# Supplementary Note: Sequential mutation of a nanobody against a DUF3846 domain-containing protein

The target is a DUF3846 domain-containing protein from *Priestia aryabhattai*; the sequence used may be one domain of it.

Target sequence: MLKVIIVEPNEMPYVREIGDGLYCMRKIVGGYIECVNLGIGLTLVCNEEGKLNGLPPNRIVGGDVIAGTFFLTKREANTGDFVDLSELEIEMLMNDFCEFVIGR

The site considered here centres on a target helix running from Leu88 to Phe97, which mixes hydrophobic residues (Leu88, Met92, Leu93, Phe97) with acidic ones (Glu89, Glu91, Asp96). Beside it lie strand residues Leu42, Ile60 and Lys74 and a glycine-rich loop around Ile40.

The binder is a nanobody, a single antibody domain that usually binds through three loops, CDR1 to CDR3. Numbering is sequential along each chain and follows no antibody scheme. Every structure and every verdict on binding below is computed from a modelled interface; nothing is measured. Each mutant is compared with the template, the best design so far, which starts as:

Starting binder: EVQLVESGGGLVQAGDSLRLSCTASGRTISRDIVAWFRQAPGKEREFVSVILQVFEGTDYADSVRGRFSISADSAKNTVYLQMNSLKPEDTAVYYCAVRRGLAGLRLEDPSSYEHWGQGTQVTVSS

Folding the sequences together gives this model.
Amino acid sequence: MLKVIIVEPNEMPYVREIGDGLYCMRKIVGGYIECVNLGIGLTLVCNEEGKLNGLPPNRIVGGDVIAGTFFLTKREANTGDFVDLSELEIEMLMNDFCEFVIGR
Amino acid sequence: EVQLVESGGGLVQAGDSLRLSCTASGRTISRDIVAWFRQAPGKEREFVSVILQVFEGTDYADSVRGRFSISADSAKNTVYLQMNSLKPEDTAVYYCAVRRGLAGLRLEDPSSYEHWGQGTQVTVSS
């Protein structure tokens, strides 16, 4: 199980434990995944073809519009494996990433 | 207002090590994104390394990865850049910069940083 922050269009972010396999991640974003490296180990996982498939605009992150549901996670620098967000990291991200709410 | 003072620069030979310090006053920077940038004569300011202490996250420009290491001492409100295996190409004025918050994550873009130090000169002779 992987503890992540899920961000749905027009909704406040929320914490969820999800399966850590690619199949579970694909179900959350609604298709093949794209991993966007935000730096400092933070990773955004979104639908690879979200804009092409007409998914609703969700947030602006790193100067780009992210379409559809995405989630925030952490990757281990040496292995690239997905790892749990700590409680402190969740607190920070929930406070900071609420600013990305488009239209709300 | 936050103020940043860099120190630890100097003249060294290729292969040597230096440790730069960025000490902040006016506020605690442990929740800030703190980055090192450098600017060689006639060139644009370029990203070197970044740390966010409370996230335990670091990142590096490819040109320094494996040679430079960023760290922090929260008790001293200070961020360090350990520079090993220095090359003449590392010659530059090194600046620290801070920003608060993760929104708009353009960590390598100097224009995204709110406050800058005065810089410290690092010169690496061959």

The model finds no reliable placement for this starting binder on the target.

## 1. p.Leu52Phe + p.Phe55Tyr

Both mutations fall in CDR2. The first swaps an aliphatic side chain for an aromatic one; the second adds a hydroxyl to an aromatic ring. With the template unplaced, no contacts can be assigned to Leu52 or Phe55.

The mutant is a poorer predicted binder, and the template stands. It has no dependable pose either, so the contacts cannot explain the result.

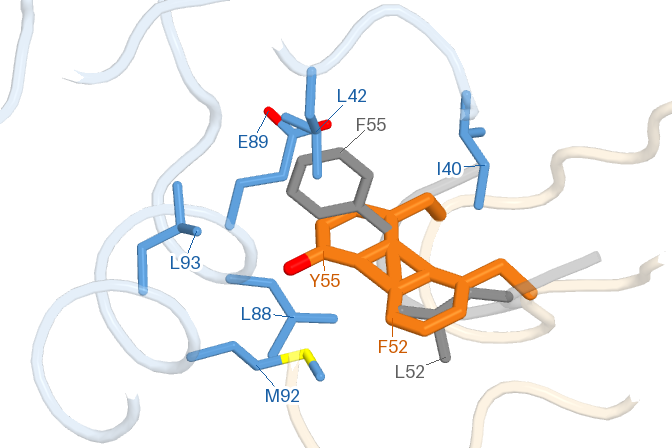
Close-up of p.Leu52Phe and p.Phe55Tyr near target residues Ile40, Leu42, Leu88, Glu89, Met92 and Leu93, with old side chains gray, new ones orange and the target's residues blue. In every panel, a dashed line is a polar contact in that particular model; the text goes by what most predictions agree on, which may be fewer bonds.

## 2. p.Gly57Pro + p.Gly101Ser

One glycine in CDR2 becomes proline and one in CDR3 becomes serine. The contacts of both glycines are still undefined.

This pair is expected to hurt binding, so the template is unchanged. Again the model gives no trustworthy arrangement, and neither mutation can be singled out.

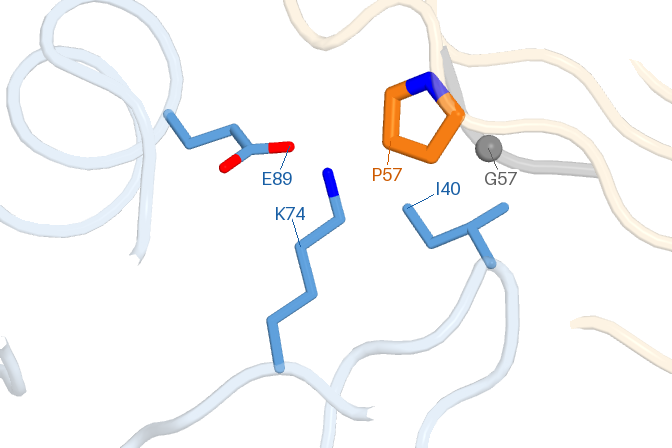
Close-up of p.Gly57Pro near target residues Ile40, Lys74 and Glu89.

## 3. p.Leu107Ile + p.Pro110Val

Both positions are in the later part of CDR3. Leucine gives way to its isomer isoleucine, and proline to valine. Neither old residue has an assignable contact.

The modelled interface improves, and this mutant becomes the template. Binder Ile107 now grazes target Gly39, while Val110 has no lasting contact with the target. Such slender contacts do not account for the gain.

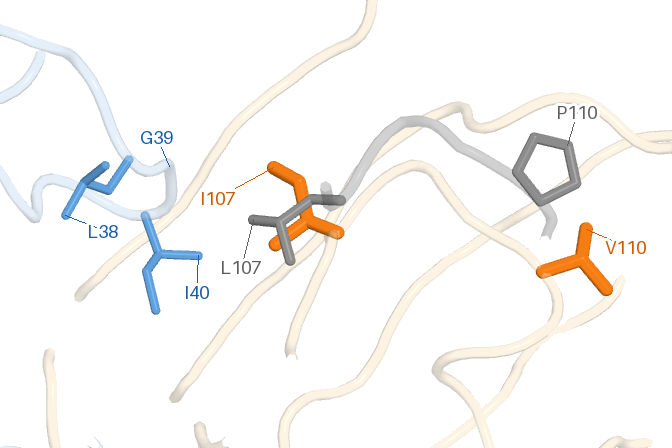
Close-up of p.Leu107Ile and p.Pro110Val near target residues Leu38, Gly39 and Ile40.

## 4. p.Ala103Gln + p.Arg106Ile

In CDR3, binder Ala103 rests against target Phe100, and Arg106 has no stable partner. The mutations place a longer polar side chain at 103 and an uncharged hydrophobic one at 106.

The mutant is predicted to boost binding and is carried forward. The Gln103 side chain hydrogen-bonds to the backbone of target Asp96 and Glu99 and lies against Arg59, Phe97 and Val101. Ile106 meets Gly63. Elsewhere, binder Phe55 loses its contacts with target Ile40 and Lys74, while the backbone of Gly104 bonds to that of Ile60. A likely reason is that glutamine offers hydrogen bonds that alanine's side chain cannot, though Ile106 may share the credit.

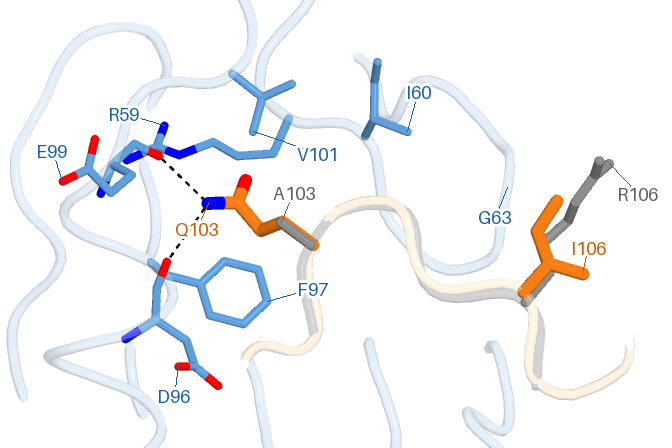
Close-up of p.Ala103Gln and p.Arg106Ile, the old binder laid onto the new pose, near target residues Arg59, Ile60, Gly63, Asp96, Phe97, Glu99 and Val101.

## 5. p.Val54Phe + p.Phe55Tyr

These CDR2 neighbours both face the target helix. Binder Val54 sits against target Leu88, Glu89 and Met92; Phe55 covers Leu42, Glu89, Met92 and Leu93. The mutations enlarge the first side chain and add a hydroxyl to the second.

The modelled interface deteriorates badly, and the template is kept. No reliable pose remains. The larger ring at 54 may not fit where valine does, but the tyrosine could equally be at fault.

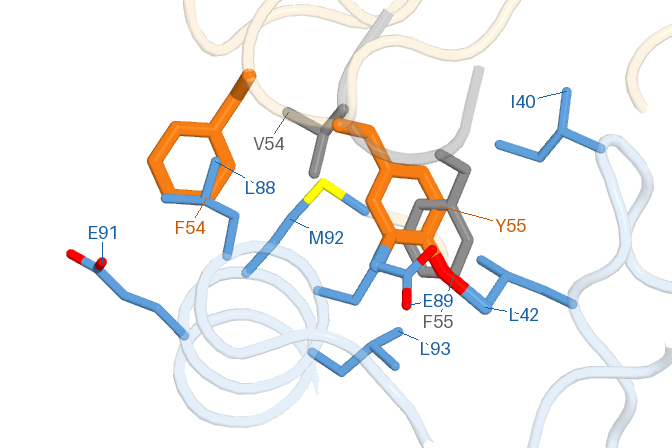
Close-up of p.Val54Phe and p.Phe55Tyr near target residues Ile40, Leu42, Leu88, Glu89, Glu91, Met92 and Leu93.

## 6. p.Leu52Asn + p.Gly101Asn

Binder Leu52, in CDR2, lies against target Ile40 and Met92. Gly101, in CDR3, only brushes Asp96. Both become asparagine, which is polar and uncharged.

This mutant is a better predicted binder and becomes the template. Asn52 keeps Ile40 but gives up Met92, whereas Asn101 settles against Asp96. Binder Phe55 regains Ile40, along with a hydrogen bond from its backbone to target Lys74. Asn101 has a side chain to set against Asp96 where glycine had none, which may contribute; the separate effects are unknown.

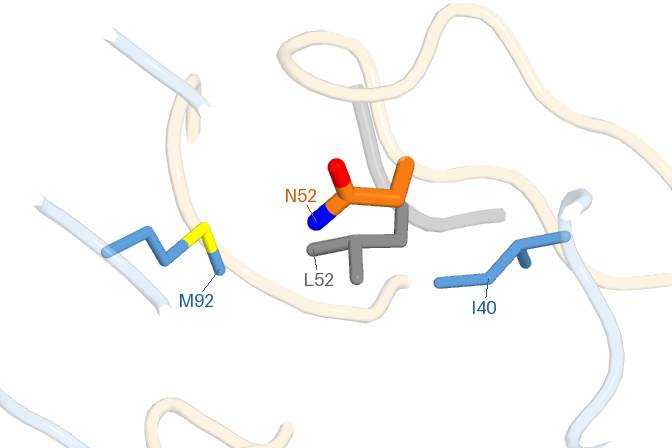
Close-up of p.Leu52Asn near target residues Ile40 and Met92.

## 7. p.Phe55Asn + p.Leu105Ile

Binder Phe55 now contacts target Ile40, Leu42, Glu89 and Leu93, and its backbone bonds to Lys74. Leu105, in CDR3, makes only marginal contact with Gly62. The mutations put a small polar side chain at 55 and an isomeric aliphatic one at 105.

Binding is predicted to diminish greatly, so the template stays. The Asn55 side chain does hydrogen-bond to Glu89 and to the backbone of Ile40, but contact with Leu42 and Leu93 is gone, as is the Lys74 bond. Ile105 touches Gly62 as lightly as leucine did. The probable reason is that a small polar group poorly replaces an aromatic ring against hydrophobic residues.

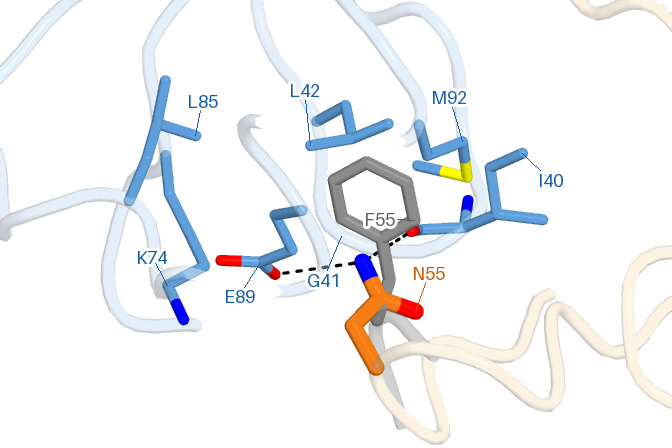
Close-up of p.Phe55Asn near target residues Ile40, Gly41, Leu42, Lys74, Leu85, Glu89 and Met92.

## 8. p.Asn52Phe + p.Ile106Thr

In the template, binder Asn52 contacts target Ile40, and Ile106 leans on Gly62 and Gly63. One mutation brings a large aromatic ring into CDR2; the other a smaller, more polar side chain into CDR3.

The mutant is a far poorer predicted binder and is not carried forward. Its pose is unreliable, so neither change can be blamed from contacts. The bulk of phenylalanine at 52 is one possible cause.

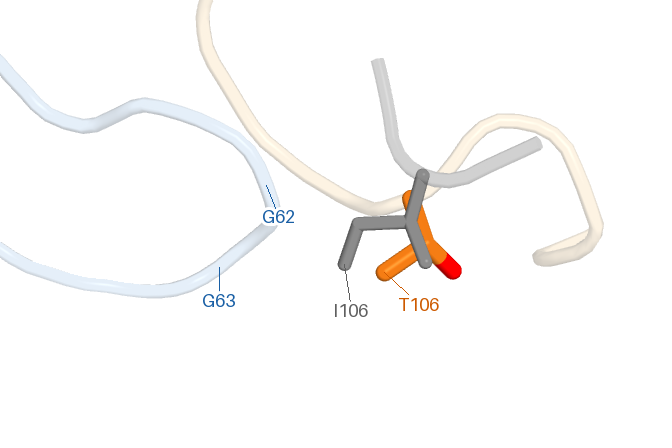
Close-up of p.Ile106Thr near target residues Gly62 and Gly63.

## 9. p.Arg31Pro + p.Leu102Lys

Binder Arg31, in CDR1, forms a salt bridge with target Glu91. Leu102, in CDR3, lies against Met92 and Asp96, and its backbone hydrogen-bonds to Asp96. The mutations remove a positive charge at 31 and introduce one at 102.

The pair is expected to hurt binding severely, and the template remains. No dependable placement survives. Proline has no charge with which to pair with Glu91, a plausible part of the loss, but the lysine is not tested alone.

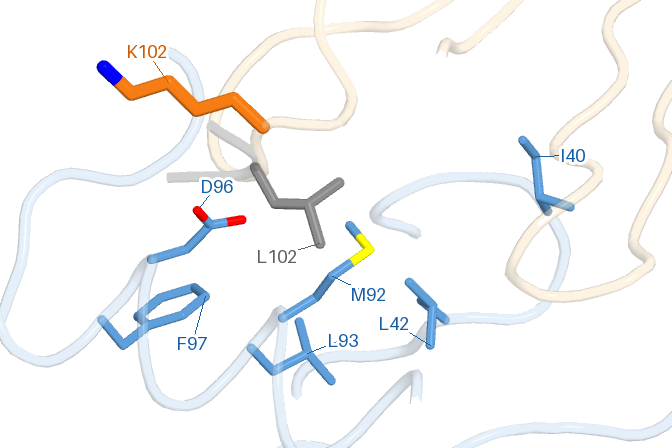
Close-up of p.Leu102Lys near target residues Ile40, Leu42, Met92, Leu93, Asp96 and Phe97.

## 10. p.Gly57Lys + p.Leu102Asn

Binder Gly57, in CDR2, comes just within reach of target Ile40. Leu102 has the Met92 and Asp96 contacts described above. Here glycine becomes a long charged residue and leucine a polar one.

Predicted binding falls sharply; the template does not change. With no settled pose, the evidence is indirect: asparagine lacks the hydrophobic surface that leucine presents to Met92, while Lys57 adds bulk and charge of its own.

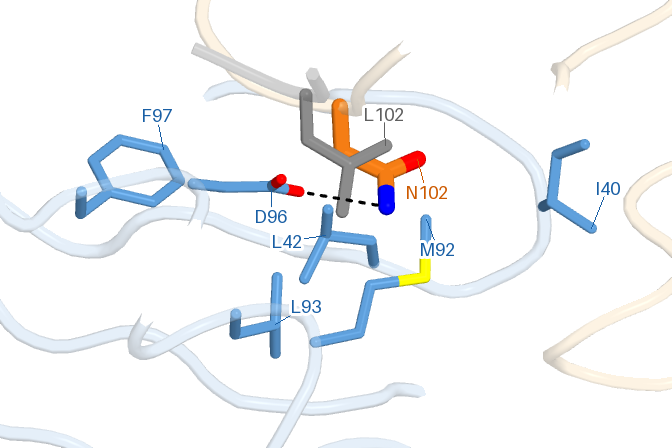
Close-up of p.Leu102Asn near target residues Ile40, Leu42, Met92, Leu93, Asp96 and Phe97.

## 11. p.Val54Thr + p.Leu102Gly

Binder Val54 still sits against target Leu88, Glu89 and Met92, and Leu102 against Met92 and Asp96. Threonine is close to valine in size but more polar; glycine removes the leucine side chain altogether.

The modelled interface deteriorates by a wide margin, and the template is retained. The model cannot place this mutant with confidence. Both mutations give up hydrophobic surface facing Met92, which probably matters, though their shares cannot be separated.

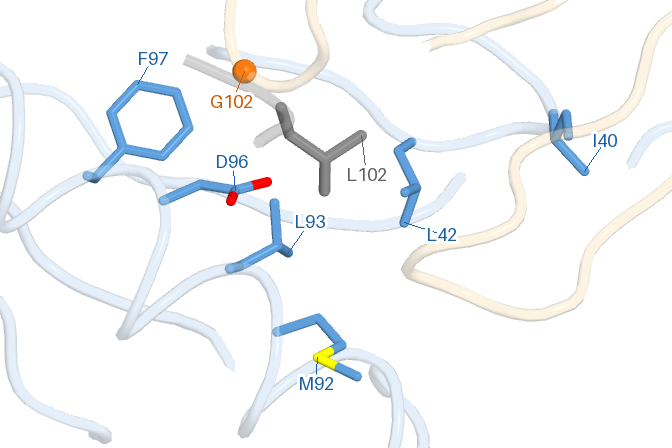
Close-up of p.Leu102Gly near target residues Ile40, Leu42, Met92, Leu93, Asp96 and Phe97.

## 12. p.Gly57Tyr + p.Thr58Ser

These adjacent CDR2 residues both lightly touch target Ile40. The mutations add a large aromatic side chain at 57 and trim a methyl group at 58.

This is a poorer predicted binder, and the template holds. Tyr57 does lie against target Gly39, Ile40 and Gly41, but Ser58 loses its contact. Binder Asn52 also leaves Ile40, and the bond from the Phe55 backbone to Lys74 disappears. Perhaps the bulky tyrosine gains its contacts at its neighbours' expense.

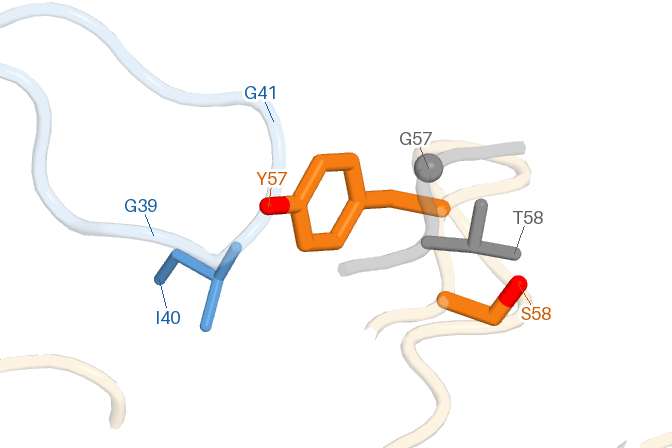
Close-up of p.Gly57Tyr and p.Thr58Ser near target residues Gly39, Ile40 and Gly41.

## 13. p.Ile106Gly

This mutation stands alone. Binder Ile106, in CDR3, rests on target Gly62 and Gly63; glycine takes away its side chain.

The mutant is predicted to boost binding and becomes the template. Gly106 keeps only a faint touch on the two target glycines, and the Leu102 side chain withdraws from Met92 and Asp96. In exchange, binder Ile33 and Val50 reach target Ile40, and Phe55 reaches Met92. The smaller residue may let the rest of the interface settle better.

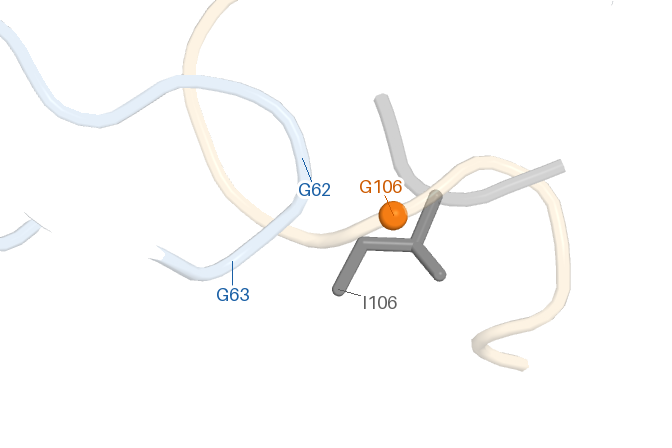
Close-up of p.Ile106Gly near target residues Gly62 and Gly63.

## 14. p.Asn52Leu + p.Gln103Leu

Binder Asn52 contacts target Ile40. The Gln103 side chain bonds to the backbone of Asp96 and Glu99 and lies against Phe97 and Val101. Both polar residues become leucine.

Binding is predicted to diminish greatly, leaving the template in place. Leu52 gains Met92, and Leu103 finds Leu72, Leu93, Asp96, Phe97 and Phe100. However, the Gln103 hydrogen bonds vanish, as do the Arg31–Glu91 salt bridge and the contacts of binder Ile33 and Val50 with Ile40. Added hydrophobic contact apparently does not repay the lost polar ones.

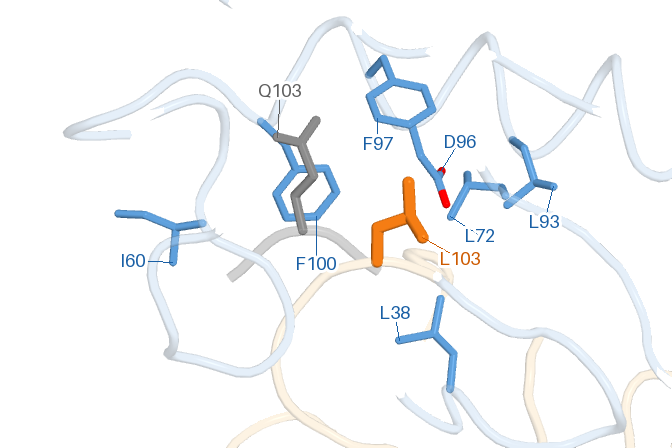
Close-up of p.Gln103Leu near target residues Leu38, Ile60, Leu72, Leu93, Asp96, Phe97 and Phe100.

## 15. p.Phe55Ile + p.Leu105Ala

Binder Phe55 now covers target Ile40, Leu42, Glu89, Met92 and Leu93, with its backbone bonded to Lys74. Leu105 skims Gly62 and Gly63. Both side chains become smaller but stay hydrophobic.

The mutant is a much poorer predicted binder, and the template stands. The binder shifts on the target. Ile55 reaches Ile40, Leu88, Glu89 and Met92 but misses Leu42, Leu93 and the Lys74 bond, and the Arg31 salt bridge is lost. Isoleucine's smaller, non-aromatic side chain probably covers this patch less well.

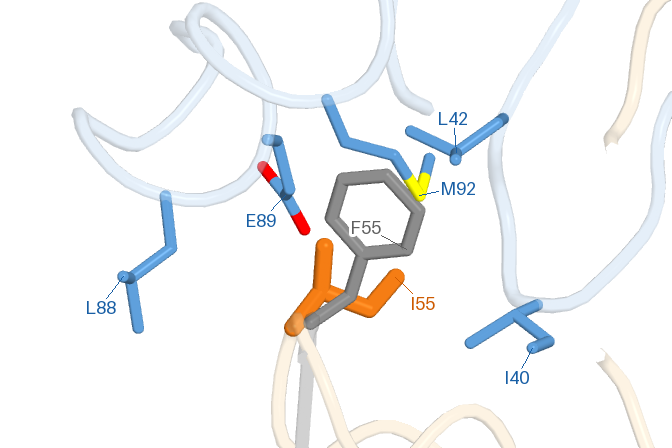
Close-up of p.Phe55Ile, the old binder laid onto the new pose, near target residues Ile40, Leu42, Leu88, Glu89 and Met92.

## 16. p.Phe55Leu + p.Gly57Ser

The template's Phe55 contacts are those just described, and binder Gly57 lightly meets target Ile40 and Gly41. Leucine keeps position 55 hydrophobic without the ring; serine gives position 57 a small polar side chain.

This pair is expected to hurt binding badly, and it is not adopted. No reliable pose is found. Loss of the aromatic ring is a reasonable suspect, but Ser57 cannot be cleared.

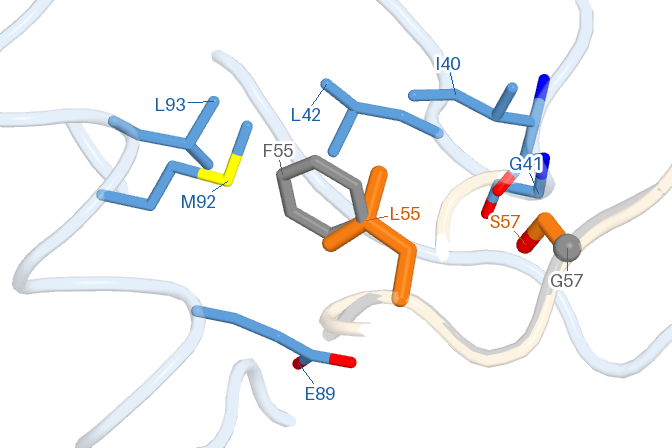
Close-up of p.Phe55Leu and p.Gly57Ser, the variant laid onto the earlier design's pose, near target residues Ile40, Gly41, Leu42, Glu89, Met92 and Leu93.

## Final design

The best design is the p.Ile106Gly mutant. Relative to the starting binder it carries p.Leu52Asn, p.Gly101Asn, p.Ala103Gln, p.Arg106Gly, p.Leu107Ile and p.Pro110Val. It is a far better predicted binder than the start, with moderate confidence in its modelled interface.

Final binder: EVQLVESGGGLVQAGDSLRLSCTASGRTISRDIVAWFRQAPGKEREFVSVINQVFEGTDYADSVRGRFSISADSAKNTVYLQMNSLKPEDTAVYYCAVRRNLQGLGIEDVSSYEHWGQGTQVTVSS

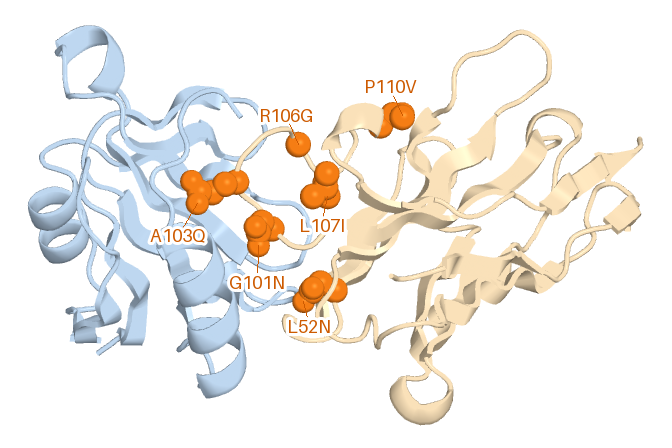
The whole final complex, with the target pale blue, the binder pale orange and the side chains that differ from the start shown as orange spheres.

## What this target wants from a binder

The predictions favor a hydrophobic CDR2 against the target helix, framed by polar contacts. Position 55 carries much of the interface and favors phenylalanine: tyrosine, asparagine, isoleucine and leucine all fare worse, though always alongside a second mutation. Position 54 favors a compact hydrophobic residue; the valine there outperforms phenylalanine and threonine, with the same caveat.

Near Ile40, asparagine at 52 belongs to an improved pair, and returning to leucine or introducing phenylalanine accompanies large losses. Glycine at 57 appears best left alone, since every replacement tried coincides with a poorer prediction.

In CDR3, glutamine at 103 suits the exposed backbone of Asp96 and Glu99, and asparagine at 101 sits well beside Asp96. Leucine at 102 seems worth keeping: its backbone still bonds to Asp96 in the final model, and lysine, asparagine and glycine all accompany large losses. Glycine at 106, beside target Gly62 and Gly63, is the one preference isolated by a single mutation. In CDR1, a positive charge at 31 answers Glu91.

The predictions advise against polar replacements at 54 and 55, bulk at 57, and trading the hydrogen bonds of Gln103 for hydrophobic contact.